# Mutations in a nanobody modelled against a winged helix-turn-helix domain

The target is a bacterial winged helix-turn-helix domain-containing protein, with the sequence: MKKTDFIVQDLLSKIYQGAYNLNKLPNQRKLASSYKVSRFTIQKAIADLVDMGIISTIQGSGIFINKKALKIH

The binder is a nanobody (VHH) that starts as: QVQLVESGGGLVQVGGSLRLSCVVSGSISNINIIGWYRQAPGKRREMVADIINGKYTFYAGSVKGRFTISRDNAKKTSYLQMNNVKPEDTGVYYCRLNSKREYWGQGTQVTVSS

A model of the two together, with the target as the first chain:
Amino acid sequence: MKKTDFIVQDLLSKIYQGAYNLNKLPNQRKLASSYKVSRFTIQKAIADLVDMGIISTIQGSGIFINKKALKIH
Amino acid sequence: QVQLVESGGGLVQVGGSLRLSCVVSGSISNINIIGWYRQAPGKRREMVADIINGKYTFYAGSVKGRFTISRDNAKKTSYLQMNNVKPEDTGVYYCRLNSKREYWGQGTQVTVSS
Repeated sequence: MKKTDFIVQDLLSKIYQGAYNLNKLPNQRKLASSYKVSRFTIQKAIADLVDMGIISTIQGSGIFINKKALKIH
Repeated sequence: QVQLVESGGGLVQVGGSLRLSCVVSGSISNINIIGWYRQAPGKRREMVADIINGKYTFYAGSVKGRFTISRDNAKKTSYLQMNNVKPEDTGVYYCRLNSKREYWGQGTQVTVSS
């Protein structure tokens, strides 16, 4: 299993559980630290989630969850 | 034009099993979210299971361990395997596809009887 697949799975699980306030993920530096992986590995996981339509990145503002894509409460 | 058609609903005894199918017709991206949702009379439509890109699966707590979502890419079909069904599982089951845009099926009735 690739490190990125594990991170994608883990982030999705937390999103479904409602773990993130204001539908905002920690920044990439914090994610890399907490998962103990390189910034490049986090960038790849984030890119996968963006490609799925589940999150958006807004430069200067952060990483945001698209709740419409998942239809969760 | 994309259309979703659910089938496999019907009457099932408590503790029994049922498999629902959702056939997707038309042209769709293979990057998608397919989900199953249900609505009992007088209640809001609730998520049952999602499968994302045919790979990542998520379940409502009330069905985890009893229901399994899957996808057959060749047949453009999603399945919801319902095992050990309970009276609370009664409702209309809808297939949802989120890809370029959101699509819903017409629904299939599942009725759990004792």

Numbering is sequential along each chain rather than by an antibody scheme. All structures and outcomes here are computed, not measured, and real binding may differ.

The site spans a target helix carrying D5, V8, Q9, L12, S13 and Y16, a patch around M52 and I54, and the stretch from K68 to K71. Initially, the binder's CDR2 lies along the helix, CDR1 meets the patch, and CDR3 and framework Y37 reach the K68–K71 stretch. Each variant is built on, and compared with, the best design so far, called the template.

## 1. Binder positions 33, 52 and 96

I33Y+I52V+R96M scores far below the starting design and cannot be placed reliably on the target. In the template, I33 contacts target I54 and A69, I52 lies against target L12, Y16, M52 and I54, and R96 hydrogen-bonds to the backbone of target K68 and A69. Tyrosine adds bulk, valine shortens the reach and methionine cannot donate those bonds, so any of them could contribute.

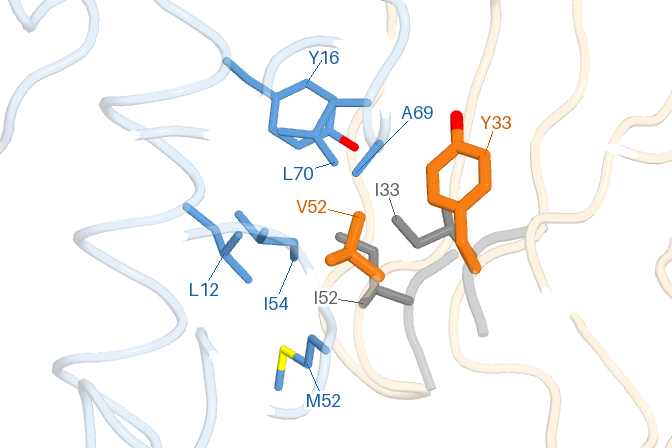
I52V and I33Y near target L12, Y16, I54 and A69, with the variant overlaid on the earlier pose (old side chains gray, new ones orange, target residues blue). The close-ups each come from a single predicted structure, whose polar contacts are dashed; the discussion ignores those that don't recur across predictions.

## 2. Binder positions 31, 52 and 57

I31L+I52L+T57D is predicted to be advantageous and becomes the template. L52 keeps target L12 and I54, trading Y16 and M52 for L70, so leucine's branching may suit this hydrophobic surface. In CDR1, L31 gives up the contacts I31 made with target D51 and M52. D57 grazes target Q9, where threonine had no lasting contact. Binder F58 also gains target Q9, and binder N98 gains A69. No mutation can be credited individually.

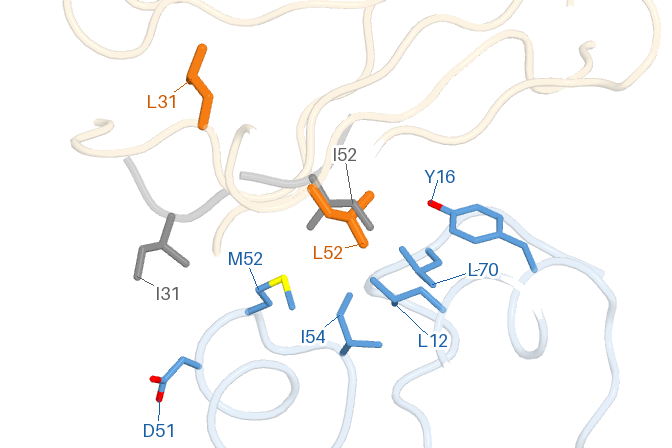
I52L and I31L with target L12, Y16, D51, M52, I54 and L70.

## 3. Binder positions 50, 56 and 58

D50E+Y56H+F58H is strongly disfavored by the calculation, and its placement is uncertain. Binder D50 had hydrogen-bonded to target Y16, while Y56 bonded to target D5 and, together with F58, covered the helix around Q9 and L12. The smaller, more polar histidines probably cover this surface poorly, and the longer glutamate may misplace the bond to Y16.

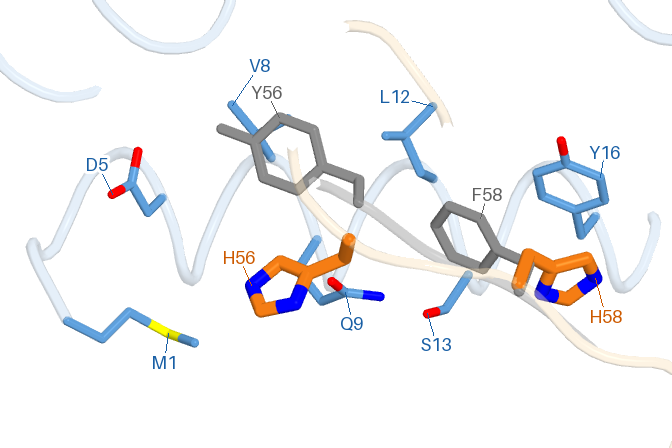
Y56H and F58H beside target D5, V8, Q9, L12, S13 and Y16, with the variant overlaid on the earlier pose.

## 4. Binder positions 33, 58 and 98

I33L+F58T+N98W brings a large predicted loss, with no dependable binding geometry. Threonine offers much less nonpolar surface than F58 presented to target L12 and Y16. The other mutations reshape two side chains that both touched target A69, and the effects cannot be separated.

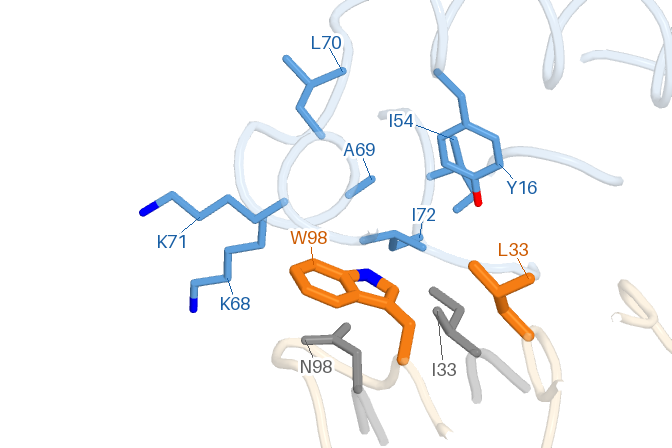
N98W and I33L near target I54, K68, A69, L70 and K71.

## 5. Binder position 50

D50W alone is predicted to be severely damaging, leaving the arrangement of the complex unresolved. Aspartate both touched target Y16 and hydrogen-bonded to it. Tryptophan cannot accept that bond and needs far more room, so lost polar pairing and crowding are both plausible causes.

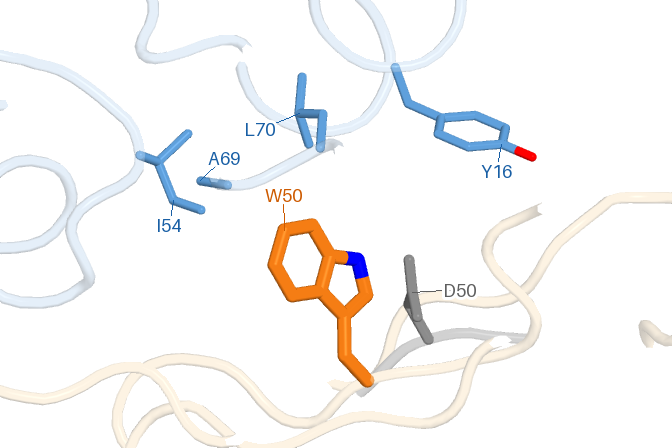
D50W with target Y16, I54, A69 and L70.

## 6. Binder positions 57, 96 and 98

D57W+R96L+N98Q is far inferior by the score and yields no trustworthy pose. D57 only brushed target Q9 and N98 touched target A69, whereas R96 bonded to the backbone of target K68 and A69. Leucine has no side-chain donor, making R96L a likely but unisolated contributor.

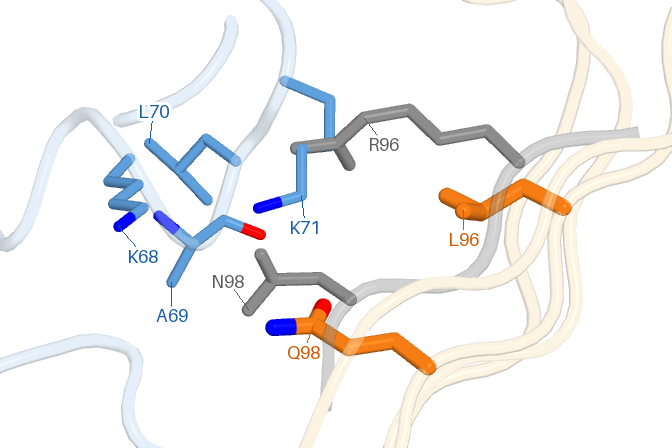
R96L and N98Q beside target K68, A69, L70 and K71.

## 7. Binder positions 33, 56 and 58

With I33Y+Y56D+F58V the design scores far below the template, and it docks differently. Y33 leaves target A69 for F6 and Y35, while D56 and V58 leave the helix face for target K30 and Y20, respectively. Removing both aromatic rings and putting a negative charge near target D5 may make the original site unattractive.

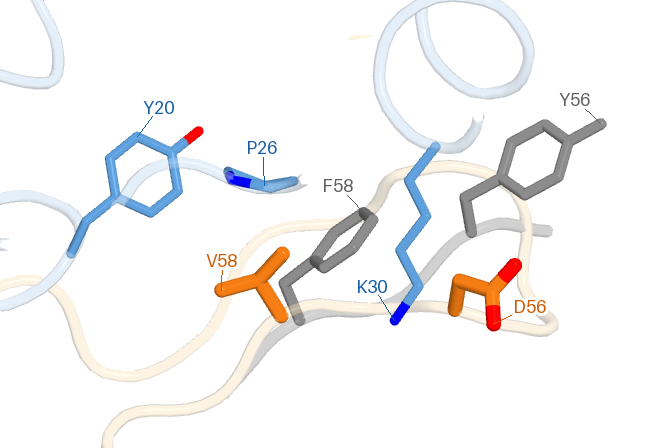
Y56D and F58V with target Y20, P26 and K30, with the old binder overlaid on the new pose.

## 8. Binder positions 57, 58 and 98

D57E+F58I+N98I scores above the template and replaces it. E57 turns a glancing contact with target Q9 into a backbone hydrogen bond. I58 releases target Q9 and S13 but keeps L12 and Y16, suggesting that an aliphatic side chain can serve here. I98 lightly touches target A69, L70 and K71, where asparagine rested against A69.

Nearby, binder L52 trades target L70 for Y16, binder R96 moves a backbone bond from target K68 to L70, and binder E102 gains packing against target K71 as Y37 loses it. The gain belongs to the combination.

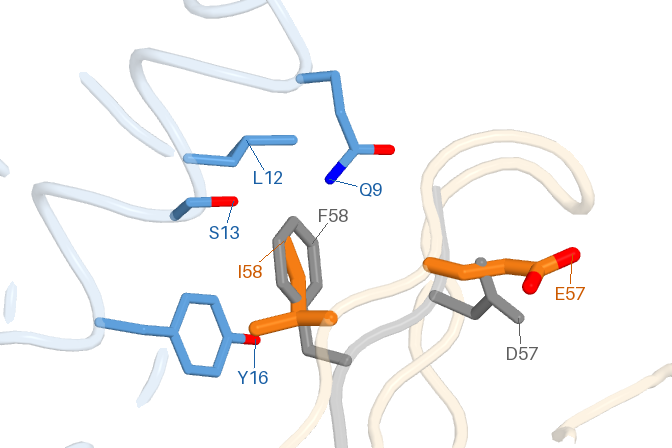
F58I and D57E with target Q9, L12, S13 and Y16.

## 9. Binder position 98

I98F gives a predicted gain and is carried forward. Where isoleucine only skimmed the target, phenylalanine lies against target K68 and A69. Its broad ring probably covers the alanine and the nonpolar part of the lysine more fully. Binder I33, Y37 and L52 regain target A69, K71 and L70, respectively, while the L52–Y16, R96–L70 and E102–K71 contacts added in variant 8 recede.

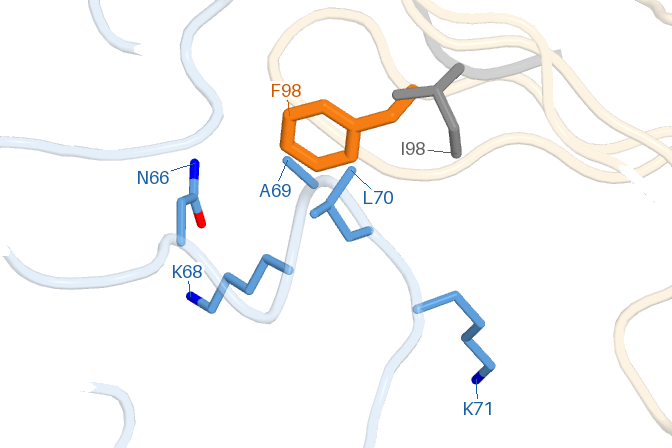
I98F with target N66, K68, A69, L70 and K71.

## 10. Binder positions 52, 55 and 102

The calculation heavily disfavors L52Y+K55Y+E102W and finds no reliable placement for it. The aromatic replacements cannot form the salt bridges from binder K55 to target D5 and from binder E102 to target K71. Tyrosine may also be too large for the space L52 occupied against target L12 and L70.

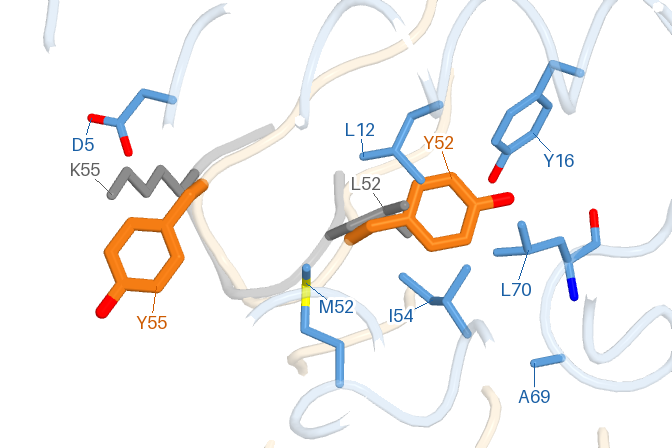
L52Y and K55Y near target D5, L12, Y16 and L70, with the variant overlaid on the earlier pose.

## 11. Binder positions 56, 58 and 98

Y56S+I58V+F98W is much inferior by the score, and the binder shifts on the target. S56 hydrogen-bonds to target Q9 but loses tyrosine's bond to D5 and its broad packing, while V58 keeps target Y16 but not L12. W98 retains target K68 and A69, adding G53 and a bond to the M52 backbone. These additions, and new contacts from binder L31 to target D48 and M52, apparently fail to offset the reduced coverage of the helix.

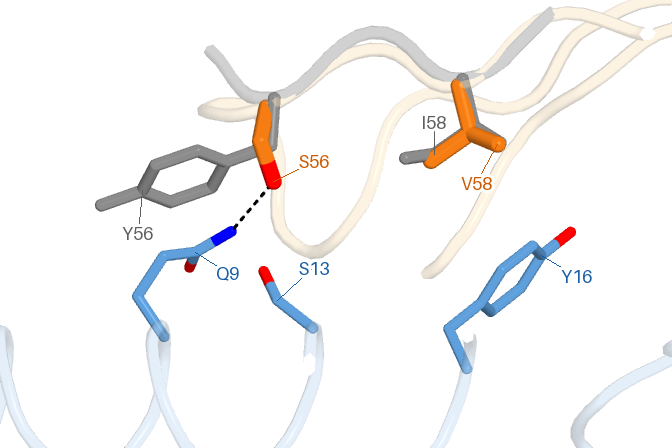
Y56S and I58V with target Q9, S13 and Y16, with the old binder overlaid on the new pose.

## 12. Binder position 58

I58S causes a large predicted loss by itself, and the pose becomes uncertain. Small, polar serine presumably cannot cover target L12 and Y16 as isoleucine did. A need for a sizeable hydrophobic residue fits the whole series: phenylalanine and isoleucine appear in templates, whereas histidine, threonine and valine appear only in losing combinations.

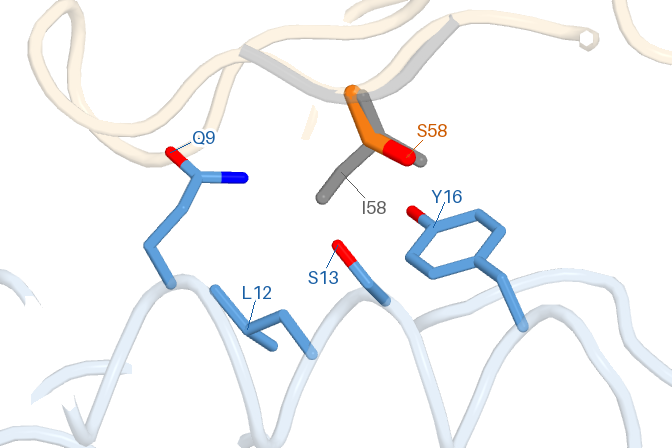
I58S beside target Q9, L12, S13 and Y16, with the variant overlaid on the earlier pose.

## 13. Binder position 53

N53V scores far below the template. Valine touches target M52 just as asparagine did, so the contacts do not explain the result. Asparagine may support the shape of CDR2, since it adopts turn conformations more readily than β-branched valine.

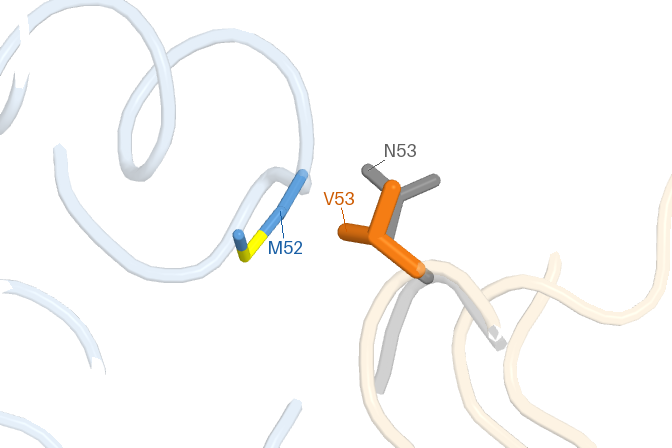
N53V with target M52.

## 14. Binder positions 33, 57 and 98

I33T+E57D+F98M is predicted to be highly damaging and has no well-defined docking arrangement. Threonine adds polarity where I33 met target I54 and A69, and methionine replaces the flat ring against target K68 and A69. E57 bonded to target Q9 through the backbone, and an earlier template carried D57, so the other two mutations seem likelier causes.

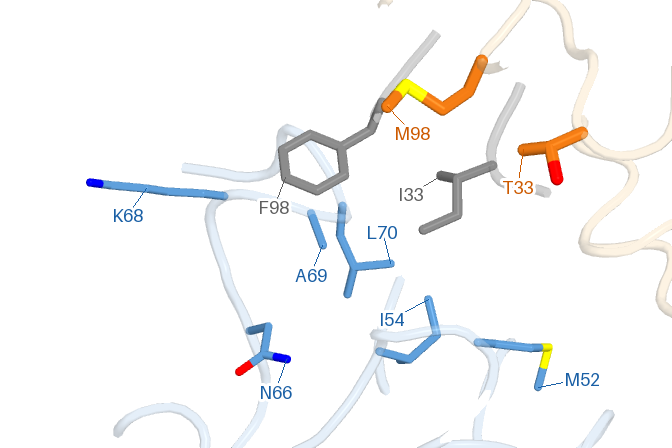
I33T and F98M near target M52, I54, K68, A69 and L70.

## 15. Binder positions 52, 96 and 98

L52E+R96Y+F98L falls far below the template in score, and its position on the target is unclear. Glutamate would put a charge against hydrophobic target L12 and L70, which is usually costly. The other mutations remove the arginine and the ring that both engaged target K68 and A69.

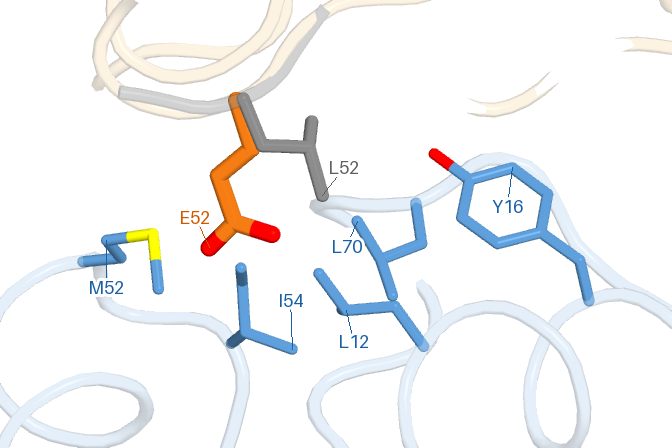
L52E near target L12, Y16, M52, I54 and L70, with the variant overlaid on the earlier pose.

## 16. Binder position 50

D50V is strongly disfavored by the calculation, with no convincing pose. Valine is close to aspartate in size, yet its side chain cannot hydrogen-bond to target Y16. Taken with D50W, this points to the polar interaction rather than size alone, and the losing D50E combination is consistent with a need for short reach.

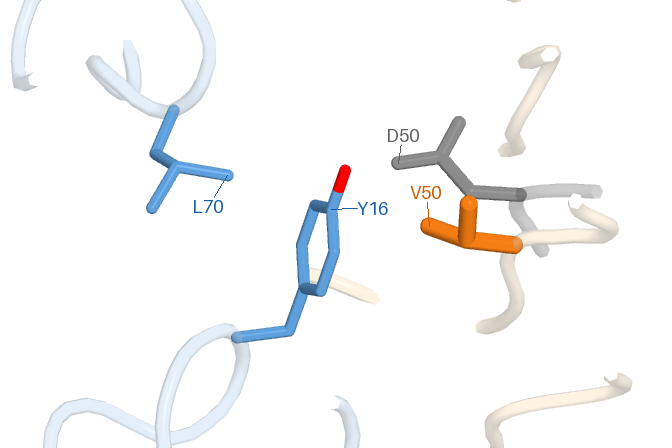
D50V with target Y16 and L70.

## 17. Binder positions 53, 96 and 102

N53D+R96Q+E102D gives a large predicted loss. D53 still touches target M52, and D102 preserves the salt bridge to target K71. Q96 also touches K71 but lacks arginine's bonds to the K68 and A69 backbone, and binder L52 loses target L70. The missing bonds are a plausible cause, although variant 13 shows that changing position 53 can be costly even when its contact survives.

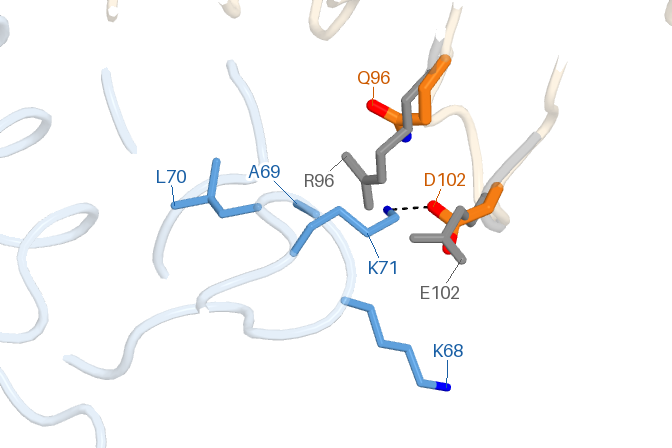
R96Q and E102D with target K68, A69, L70 and K71.

## 18. Binder positions 53, 96 and 102

N53L+R96N+E102A is far inferior by the score. L53 keeps target M52, but neither N96 nor A102 maintains contact with the target, so their backbone bonds and salt bridge disappear. Binder I33 loses target A69, while binder Y37 moves from target K71 to I72 and binder L52 from target L70 to M52. The shorter side chains appear to loosen the hold on the K68–K71 stretch.

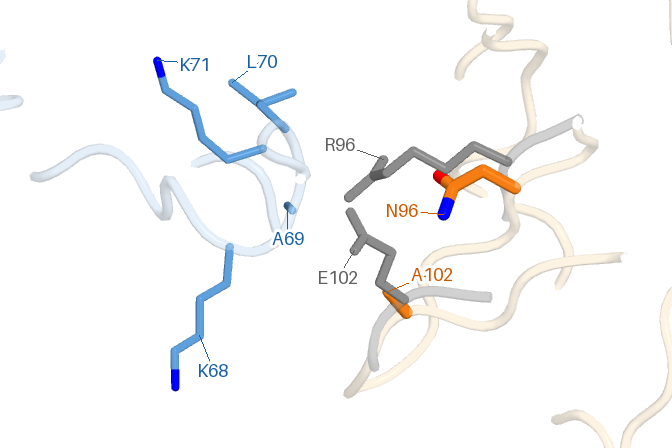
R96N and E102A with target K68, A69, L70 and K71.

## The resulting design

The best design is variant 9, which carries I31L+I52L+T57E+F58I+N98F relative to the start. It scores far above the starting design and has a confidently predicted interface.

Its sequence is: QVQLVESGGGLVQVGGSLRLSCVVSGSISNLNIIGWYRQAPGKRREMVADILNGKYEIYAGSVKGRFTISRDNAKKTSYLQMNNVKPEDTGVYYCRLFSKREYWGQGTQVTVSS

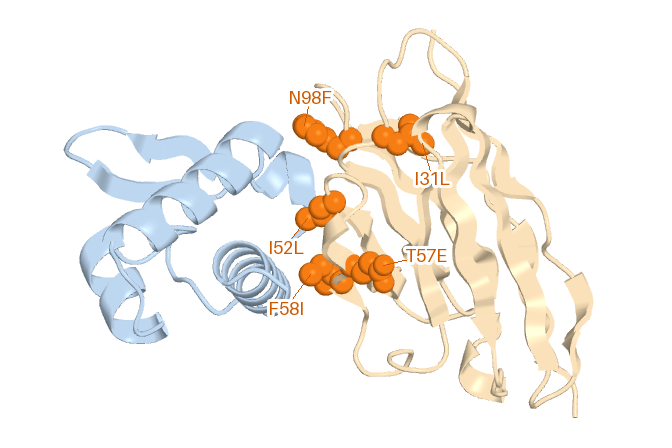
The whole final complex, with the target pale blue, the binder pale orange and side chains that differ from the start as orange spheres.

## What the predictions favor

Along the target helix, the predictions favor hydrophobic coverage with well-placed polar partners. Binder D50 supplies a short hydrogen-bond acceptor for target Y16, next to framework M47. Position 58 suits a sizeable nonpolar residue against target L12 and Y16. Binder Y56 spans target V8, Q9, L12 and M52 and bonds to D5, which also pairs with binder K55. Binder E57 reaches target Q9 through a backbone bond.

Toward the target's C-terminus, medium aliphatic residues suit binder position 52, against target L12 and L70, and position 33, against target I54 and A69. Phenylalanine at 98 is favored over isoleucine against target K68 and A69, the only gain isolated to one mutation. Binder R96 provides long-reaching donors for the backbone there, while acidic E102 and framework Y37 and W104 surround target K71.

The clearest changes to avoid are hydrophobic replacements of binder D50, serine at 58 and valine in place of N53, each predicted to be severely damaging alone. Evidence from combinations also argues, less directly, against replacing Y56, R96 or I33, putting charge or bulk at 52, and removing the salt bridges to target D5 and K71.